Designing a nanobody against an aphid ZAD protein

A phenylalanine stands out in a loop of this target, a ZAD domain-containing protein from aphids of the tribe Aphidini. Around it lie polar loop residues and a helix bearing isoleucines and lysines. Every structure and binding outcome here comes from computation, and none has been checked by experiment.

Target sequence: MPQRVMSDDMVVPINYLDLCRICLAEDHLSDILMFGETSIQWIKDIKTYFNVQLQFNDHKSTKLCRRCINKIESWRRDMRYAVNSQIIIDFFDRRVQSEMGINVEED

Starting nanobody: QVQLQESGGGLVQAGGSLRLSCAASGTLSSNYVDGWYRQAPGKEREFVAAILTDGRKIYADSVKGRFTISRDNAKNTVYLQMNSLKPEDTAVYYCAVINDDDDTGDYYMYWGQGTQVTVSS

Modelled complex:
């Protein structure tokens, strides 16, 4: 973290609000508030993935670097992929049970 | 419940100025974010500007230096001063607020009905 120098008044570390909330990167930052309605889902996903509770107006950075954004986007894709795989697995399971007489048709 | 009403839209020549207002009514304890969005015909709604309770202001790159967001907390009103308007700024402008409105701790976004801004060349 860069040092702050006071002249006559208290020096606020301006770069603190211009750092990635997750990894303190200084470059390639996006403010999640620019994402409109999806900003709320980003707060939830940041909590779930990084265990960081970002609150609007907590007086801290609302920015993420490209790398941290990419991690969440990749995780979202992995989650969707896994959910879709469970649907396929359930289809296979029902077919095997029906063909082997394990699942008596009650439906 | 929160109701938001925009005003101040209209027709303006390129290079002109408009000031939009958004008055909030209903039971709000405090807004965490007050913002402006816009939607041009055939396009998705896009972010324009926001102001946080701590006074930080955030602008889309396309409006930075031309638009200024401000808030009058006594009137529960947020403003968007739009200068040096371009035909590309033509859109319906919506105000929006983010707040939590119950005990769940969840955030919600509330929208106004929108006000038309038309910038002629």
């Amino acid at each position: 973290m860069p040092q702050r120098v006071m002249s006559d008044d208290m020096v606020v570390p301006i770069n603190y609000l211009d750092l990635c909330r997750i990894c303190l990167a200084e470059d390639h930052l996006s403010d999640i508030l620019m994402f409109g309605e999806t900003s709320i889902q980003w707060i939830k996903d940041i909590k779930t993935y990084f265990n960081v509770q970002l609150q609007f107006n907590d007086h801290k950075s609302t920015k993420l670097c490209r790398r941290c954004i990419n991690k969440i986007e990749s995780w979202r894709r992995d989650m969707r992929y896994a959910v879709n795989s469970q649907i396929i697995i359930d289809f296979f399971d029902r077919r095997v049970q029906s063909e082997m007489g394990i699942n008596v048709e009650e439906d | 419940q929160v109701q938001l009403q925009e005003s101040g839209g209209g027709l303006v020549q390129a290079g002109g100025s408009l000031r939009l207002s958004c008055a909030a009514s209903g039971t709000l304890s405090s807004n965490y974010v007050d913002g402006w969005y816009r939607q041009a015909p055939g396009k998705e709604r896009e972010f324009v500007a926001a102001i946080l309770t701590d006074g930080r202001k955030i602008y889309a790159d396309s409006v930075k230096g031309r638009f200024t967001i401000s808030r009058d907390n006594a009137k529960n009103t947020v403003y968007l001063q739009m200068n040096s308007l371009k035909p590309e700024d033509t859109a319906v402008y919506y105000c929006a607020v983010i707040n939590d409105d119950d005990d769940t701790g969840d955030y919600y976004m509330y929208w106004g009905q929108g006000t038309q801004v038309t910038v002629s060349s």

Residues are numbered sequentially along each chain, without an antibody numbering scheme. The nanobody meets the target's Phe56 and its surroundings with all three CDR loops and part of its framework. Each round mutates the running best and is compared with it.

What happens when CDR2 takes Leu52→Thr and Thr53→Ile together? Predicted affinity falls sharply. Leu52 packed on the target's Leu33, while Thr53 hydrogen-bonded to its Asn57, and the variant has no reliable pose. The pair shrinks a hydrophobic side chain and removes a hydroxyl, and either could be responsible.

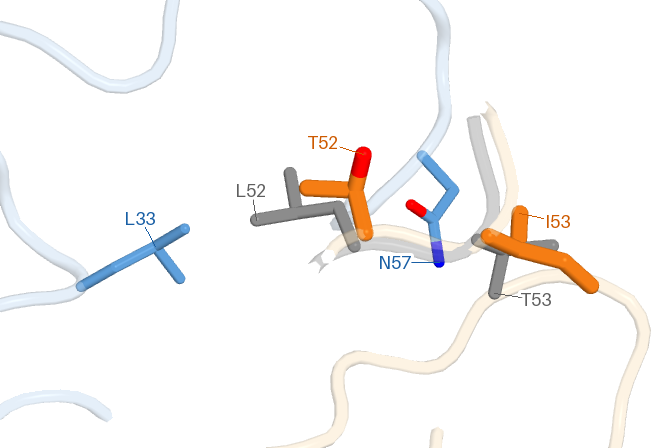
Leu52→Thr and Thr53→Ile near the target's Leu33 and Asn57, with old side chains gray, new ones orange and target residues blue. Throughout, dashed lines are the polar contacts of just the one model drawn; some don't hold up in repeat predictions, and the text doesn't count them.

How does a charge reversal in CDR2, Arg56→Asp, fare? It comes out far behind in the prediction. The arginine lay against the target's Leu17 and hydrogen-bonded to the backbone of its Lys60. Aspartate is short and cannot donate that bond, which may be why the model cannot place the variant with confidence.

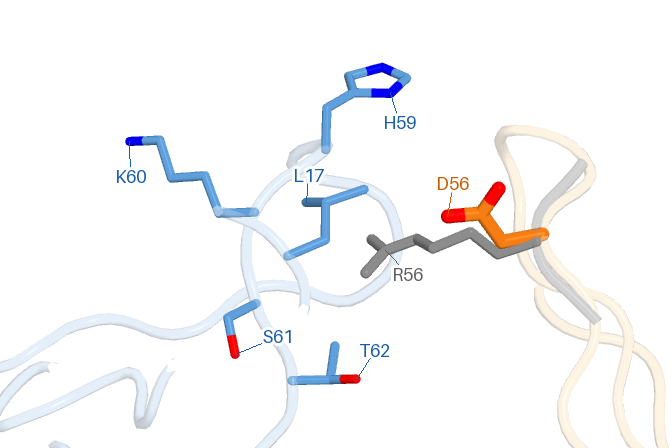
Arg56→Asp laid onto the earlier pose, with the target's Leu17, Lys60 and Thr62.

And Met109→Ser, in CDR3? The predicted loss is large. Methionine packed against the target's Glu37, at the start of a helix, and no dependable complex emerges with serine. A small polar group probably cannot cover the same surface.

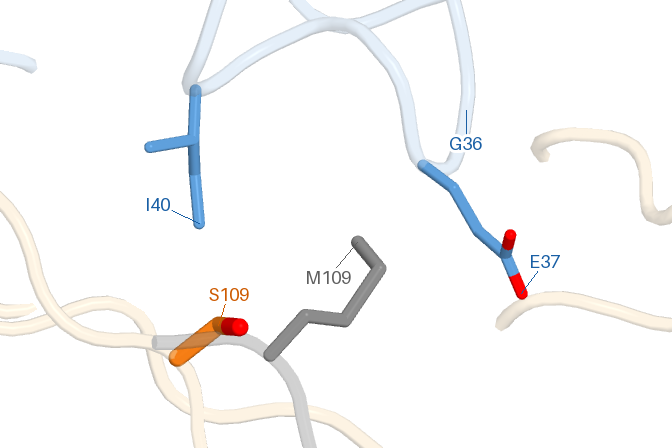
Met109→Ser beside the target's Gly36, Glu37 and Ile40.

What about Asp54→Glu in CDR2 with Tyr107→Val in CDR3? This design is predicted to bind better and becomes the running best. Glu54 still packs on the target's His59 but lacks the aspartate's hydrogen bond. Tyr107 covered the target's Ile40, Ile43 and Phe56 and bonded to the Phe56 backbone, whereas valine only grazes Ile40. The binder's Tyr37 gains a hydrogen bond to the target's Leu33 backbone, while its Tyr32 and Thr53 lose theirs to Asn57. These contacts do not explain the gain, and neither mutation can be credited alone.

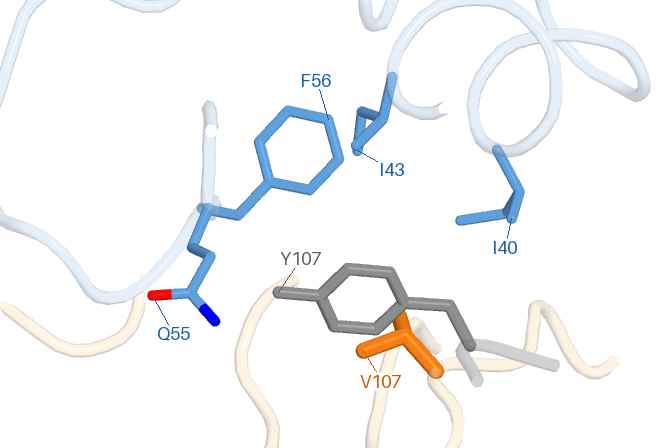
Tyr107→Val with the target's Ile40, Ile43, Gln55 and Phe56.

Where do Ile58→Pro in CDR2 and Ile98→Val in CDR3 lead? To a steep fall in predicted affinity. Ile58 rested on the target's Asp31, and Ile98 on its Ile40 and Phe56. Proline may distort the binder's backbone and valine offers less hydrophobic surface, but with the pose now uncertain, the cause stays open.

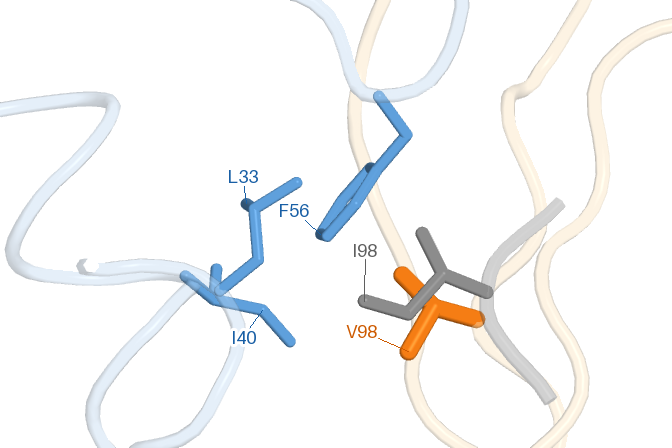
Ile98→Val near the target's Leu33, Ile40 and Phe56.

Next, what do Glu54→Leu in CDR2 and Ile98→Tyr in CDR3 do? The variant is predicted to bind much worse, and no convincing pose is found. Leucine removes the charge beside the target's His59, and tyrosine may crowd the space by its Ile40 and Phe56. Either could account for the result.

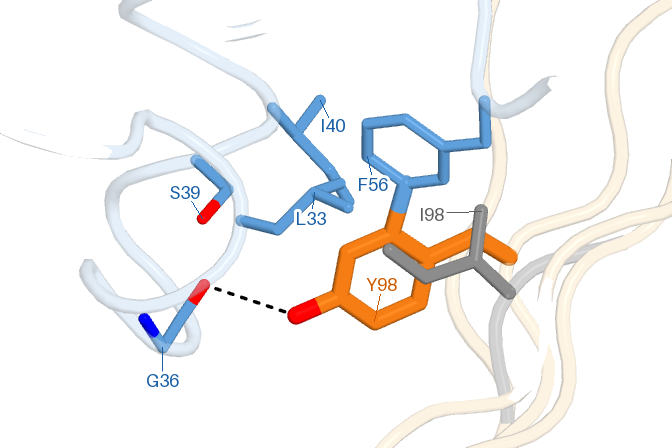
Ile98→Tyr among the target's Leu33, Ser39, Ile40 and Phe56.

How does Leu52→Met do as a single CDR2 mutation? It lands far behind in the prediction. In the running best, Leu52 only brushes the target's Leu33, Phe56 and Thr62, yet the similarly hydrophobic methionine yields no trustworthy pose. Leucine's branched shape may matter more than those light contacts suggest.

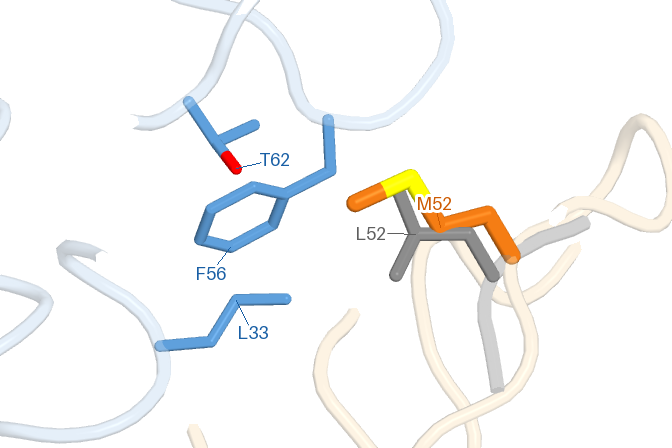
Leu52→Met with the target's Leu33, Phe56 and Thr62.

What does Leu52→Arg do at the same spot? Again there is a large predicted loss, with no settled pose. Arginine would bring a charge next to the target's Leu33 and Phe56. Since neutral methionine fares badly too, a need for leucine's size and shape is the more economical inference.

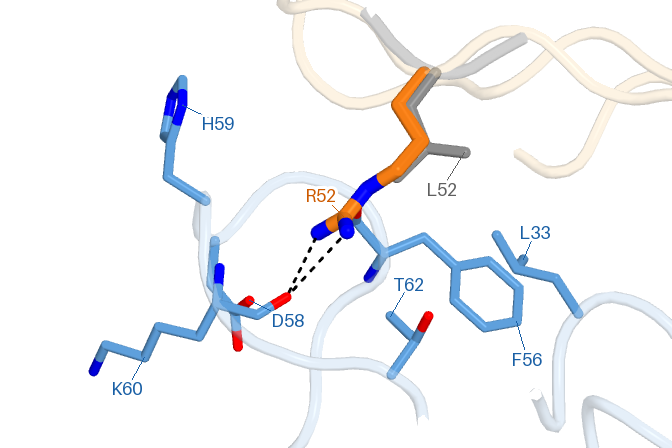
Leu52→Arg with the target's Leu33, Phe56, Asp58 and Thr62.

Suppose Ile58→Ala in CDR2 accompanies Ile98→Val in CDR3? Predicted affinity drops a long way. Both mutations trim side chains, one against the target's Asp31 and the other against its Ile40 and Phe56, and the binder is not confidently placed. Proline is thus not needed for such a loss, but Ile98→Val is common to both rounds, so the positions remain entangled.

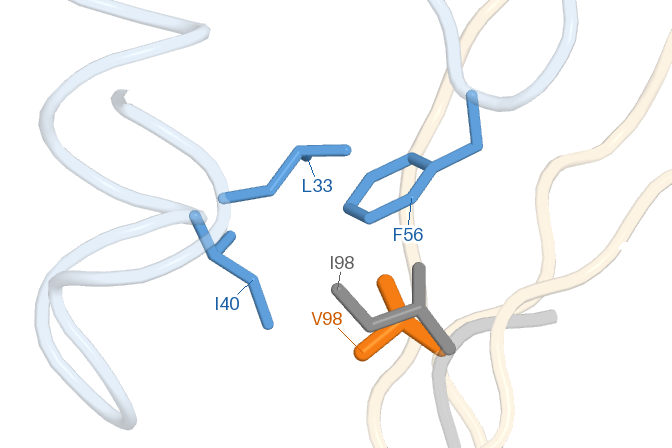
Ile98→Val beside the target's Leu33, Ile40 and Phe56.

What follows from Tyr32→Ser in CDR1? The design is predicted to bind far worse. Tyr32 packed on the target's Asn57, and serine leaves the pose unresolved. It keeps a hydroxyl but loses the ring, which may support the contact or the shape of CDR1.

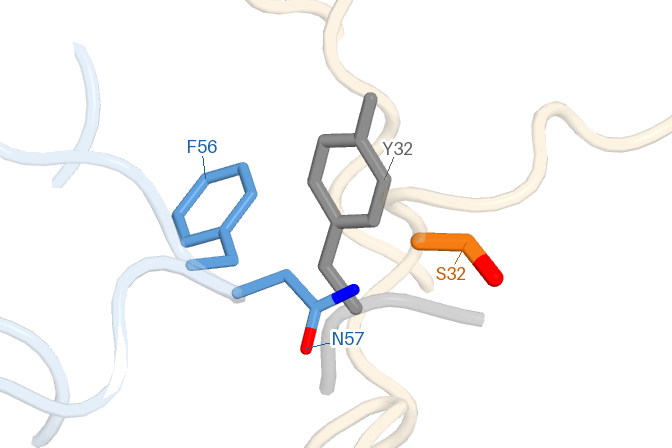
Tyr32→Ser near the target's Phe56 and Asn57.

How does the neutral replacement Arg56→Asn fare in CDR2? It brings a heavy predicted loss and no reliable pose. Asparagine can donate hydrogen bonds, but is probably too short to reach the target's Leu17 and Lys60 backbone. Together with the aspartate result, this suggests that arginine's length, and perhaps its charge, is needed.

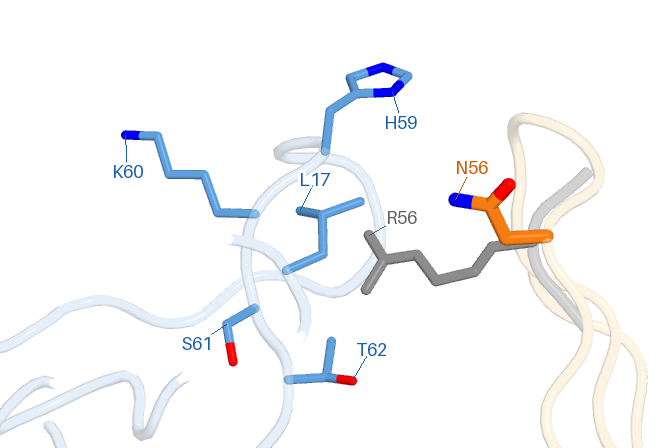
Arg56→Asn laid onto the earlier pose, with the target's Leu17, Lys60 and Thr62.

What of Glu54→Ile, also in CDR2? It comes out behind in the prediction. Glutamate packed on the target's His59 alone, while isoleucine also meets Asn57 and Asp58, and the binder's Ser30 and Asn31 gain hydrogen bonds to that loop. However, the binder's Tyr32 leaves Asn57, and its Tyr37 and Arg56 lose their bonds to the target's backbone. A hydrophobic group may suit this polar stretch poorly, even while touching more of it.

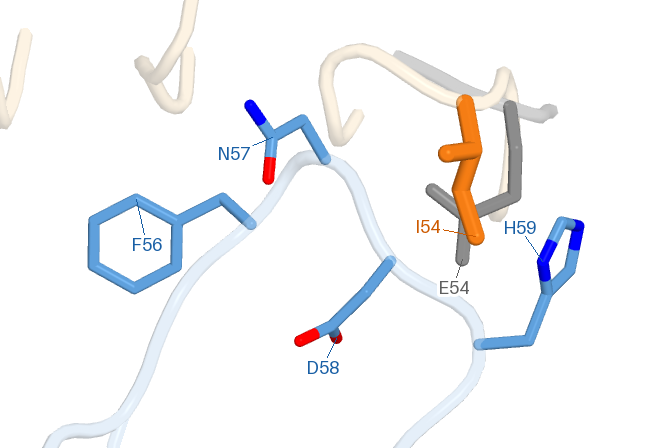
Glu54→Ile with the target's Phe56, Asn57, Asp58 and His59.

What does Asp100→Leu do in CDR3? Predicted affinity rises, and the mutation is carried forward. Aspartate had no steady contact, whereas leucine packs on the target's Gln53. The binder's Ser30 and Asn31 gain hydrogen bonds to the target's Asn57 and Phe56 backbone respectively, and Leu52 settles on Leu33, although the binder's Tyr32, Phe47 and Ile58 give up some packing. Trading an idle charge for nonpolar surface plausibly helps.

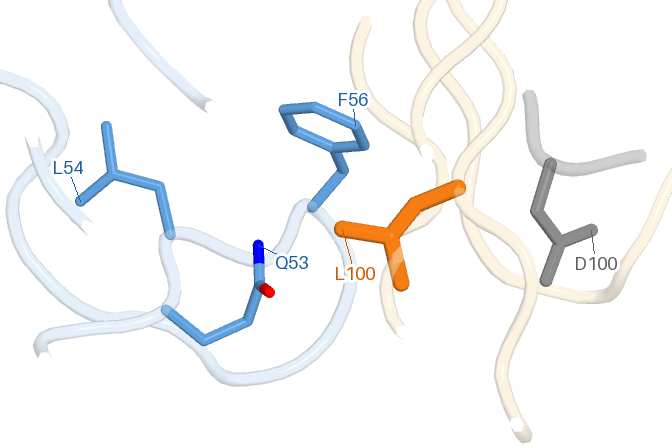
Asp100→Leu, with the old binder laid onto the new pose, near the target's Gln53, Leu54 and Phe56.

How do Tyr32→Leu in CDR1 and Asn99→Asp in CDR3 fare together? They are predicted to bind much worse, with no dependable pose. By now Tyr32 only skims the target's Phe56 and Asn99 has no steady contact, so the contacts explain little. A role for the ring in shaping CDR1 would fit the serine result too, but the added charge could also be at fault.

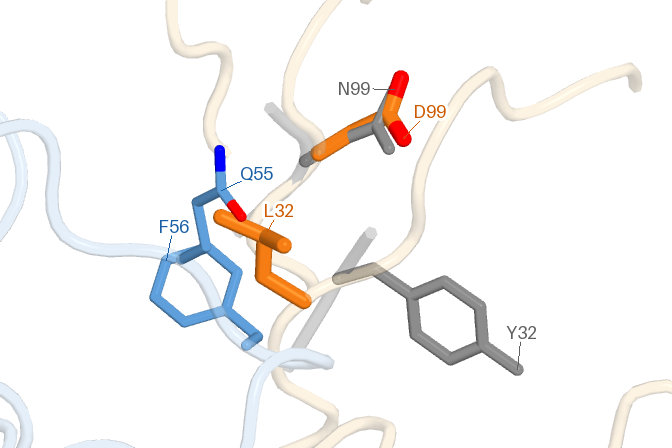
Tyr32→Leu and Asn99→Asp laid onto the earlier pose, with the target's Gln55 and Phe56.

And Tyr59→Asp, at the end of CDR2? The prediction is essentially unchanged, and the running best stays. Both side chains make only glancing contact with the target's Met34, so this position seems to lie at the margin of the interface.

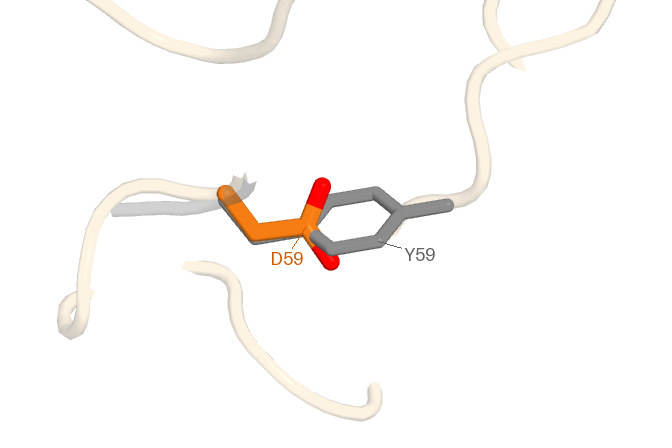
Tyr59→Asp, with no target residue close enough to be drawn.

What happens with Gly55→Ile in CDR2? There is a predicted gain, and this becomes the running best. Glycine made no steady contact, while isoleucine packs on the target's His59, probably covering ring surface that was left free. Hydrogen bonds appear from the binder's Asn31, Tyr37 and Arg56 to the target's Gln55, Gly36 backbone and Thr62 respectively. In exchange, the binder loses Val33's packing on Leu33, Arg45's salt bridge with Glu37 and Thr53's backbone bond with Phe56.

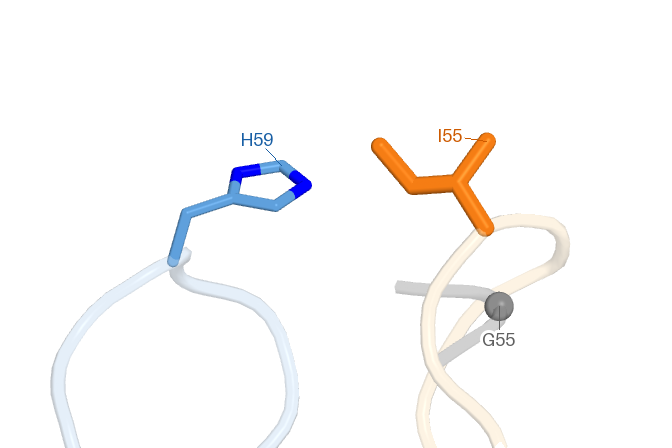
Gly55→Ile beside the target's His59.

Where does Asp106→Thr, in CDR3, leave the design? Far behind in the prediction, and without a credible pose. Asp106 had only marginal contact with the target's Lys47, too little to explain this. Its charge may complement the lysines of that helix, or it may help shape CDR3.

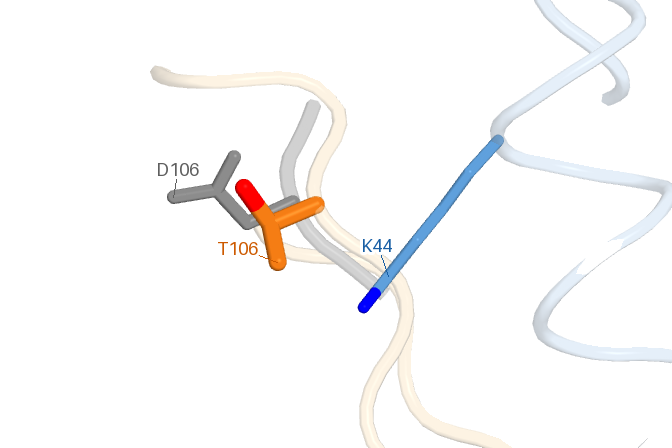
Asp106→Thr laid onto the earlier pose, with the target's Lys44.

What do Val33→Ile in CDR1 and Leu100→Trp in CDR3 bring? Predicted affinity falls steeply. Both old side chains packed on the target's Phe56. Ile33 adds the target's Leu33, and Trp100 adds its Leu54 and Gln55, with a hydrogen bond to the Leu54 backbone. Other bonds form too, but the binder's Asn31, Tyr37 and Arg56 lose theirs to the Phe56 backbone, Gly36 backbone and Thr62. The extra bulk may shift the binder, though neither mutation is isolated.

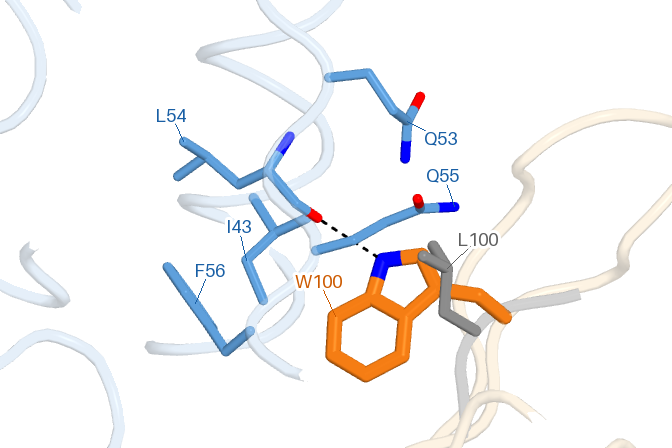
Leu100→Trp with the target's Ile43, Gln53, Leu54, Gln55 and Phe56.

The best design overall carries Asp54→Glu, Tyr107→Val, Asp100→Leu and Gly55→Ile. It is predicted to bind far better than the starting nanobody, with moderate confidence in the modelled interface.

Final nanobody: QVQLQESGGGLVQAGGSLRLSCAASGTLSSNYVDGWYRQAPGKEREFVAAILTEIRKIYADSVKGRFTISRDNAKNTVYLQMNSLKPEDTAVYYCAVINLDDDTGDVYMYWGQGTQVTVSS

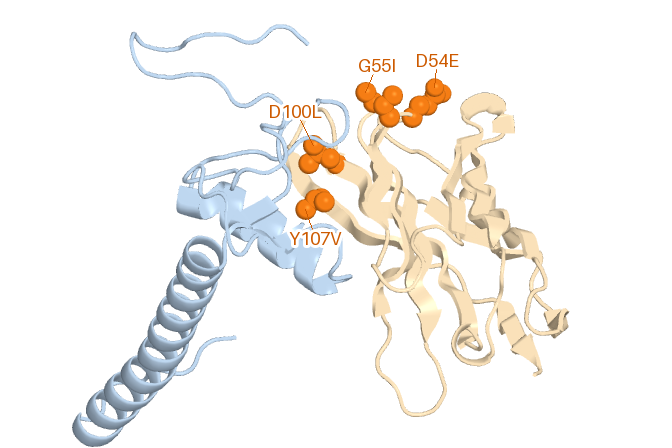
The final complex, with the target pale blue, the binder pale orange and side chains that differ from the start as orange spheres.

The predictions favor medium-sized aliphatic side chains around the target's Phe56, supplied by the binder's Val33, Leu52, Ile98 and Leu100. The binder's Val107 and Met109 cover the helix around Ile40, while its Phe47 and Ile58 cover the target's Met34. Polar groups complete the fit: the binder's Ser30 and Asn31 bond to the target's Gln55 to Asn57, its Tyr37 to the Leu33 and Gly36 backbone, and its long Arg56 to the Lys60 backbone and Thr62.

Beside the target's His59, the predictions favor isoleucine at binder position 55 but glutamate over isoleucine at 54. They also favor keeping the binder's Tyr32 and Asp106 despite their light contacts. They argue against shortening its Arg56 or Met109 and against replacing Leu52 and, less firmly because those mutations came in pairs, against altering Ile58 and Ile98 or adding bulk around the target's Phe56.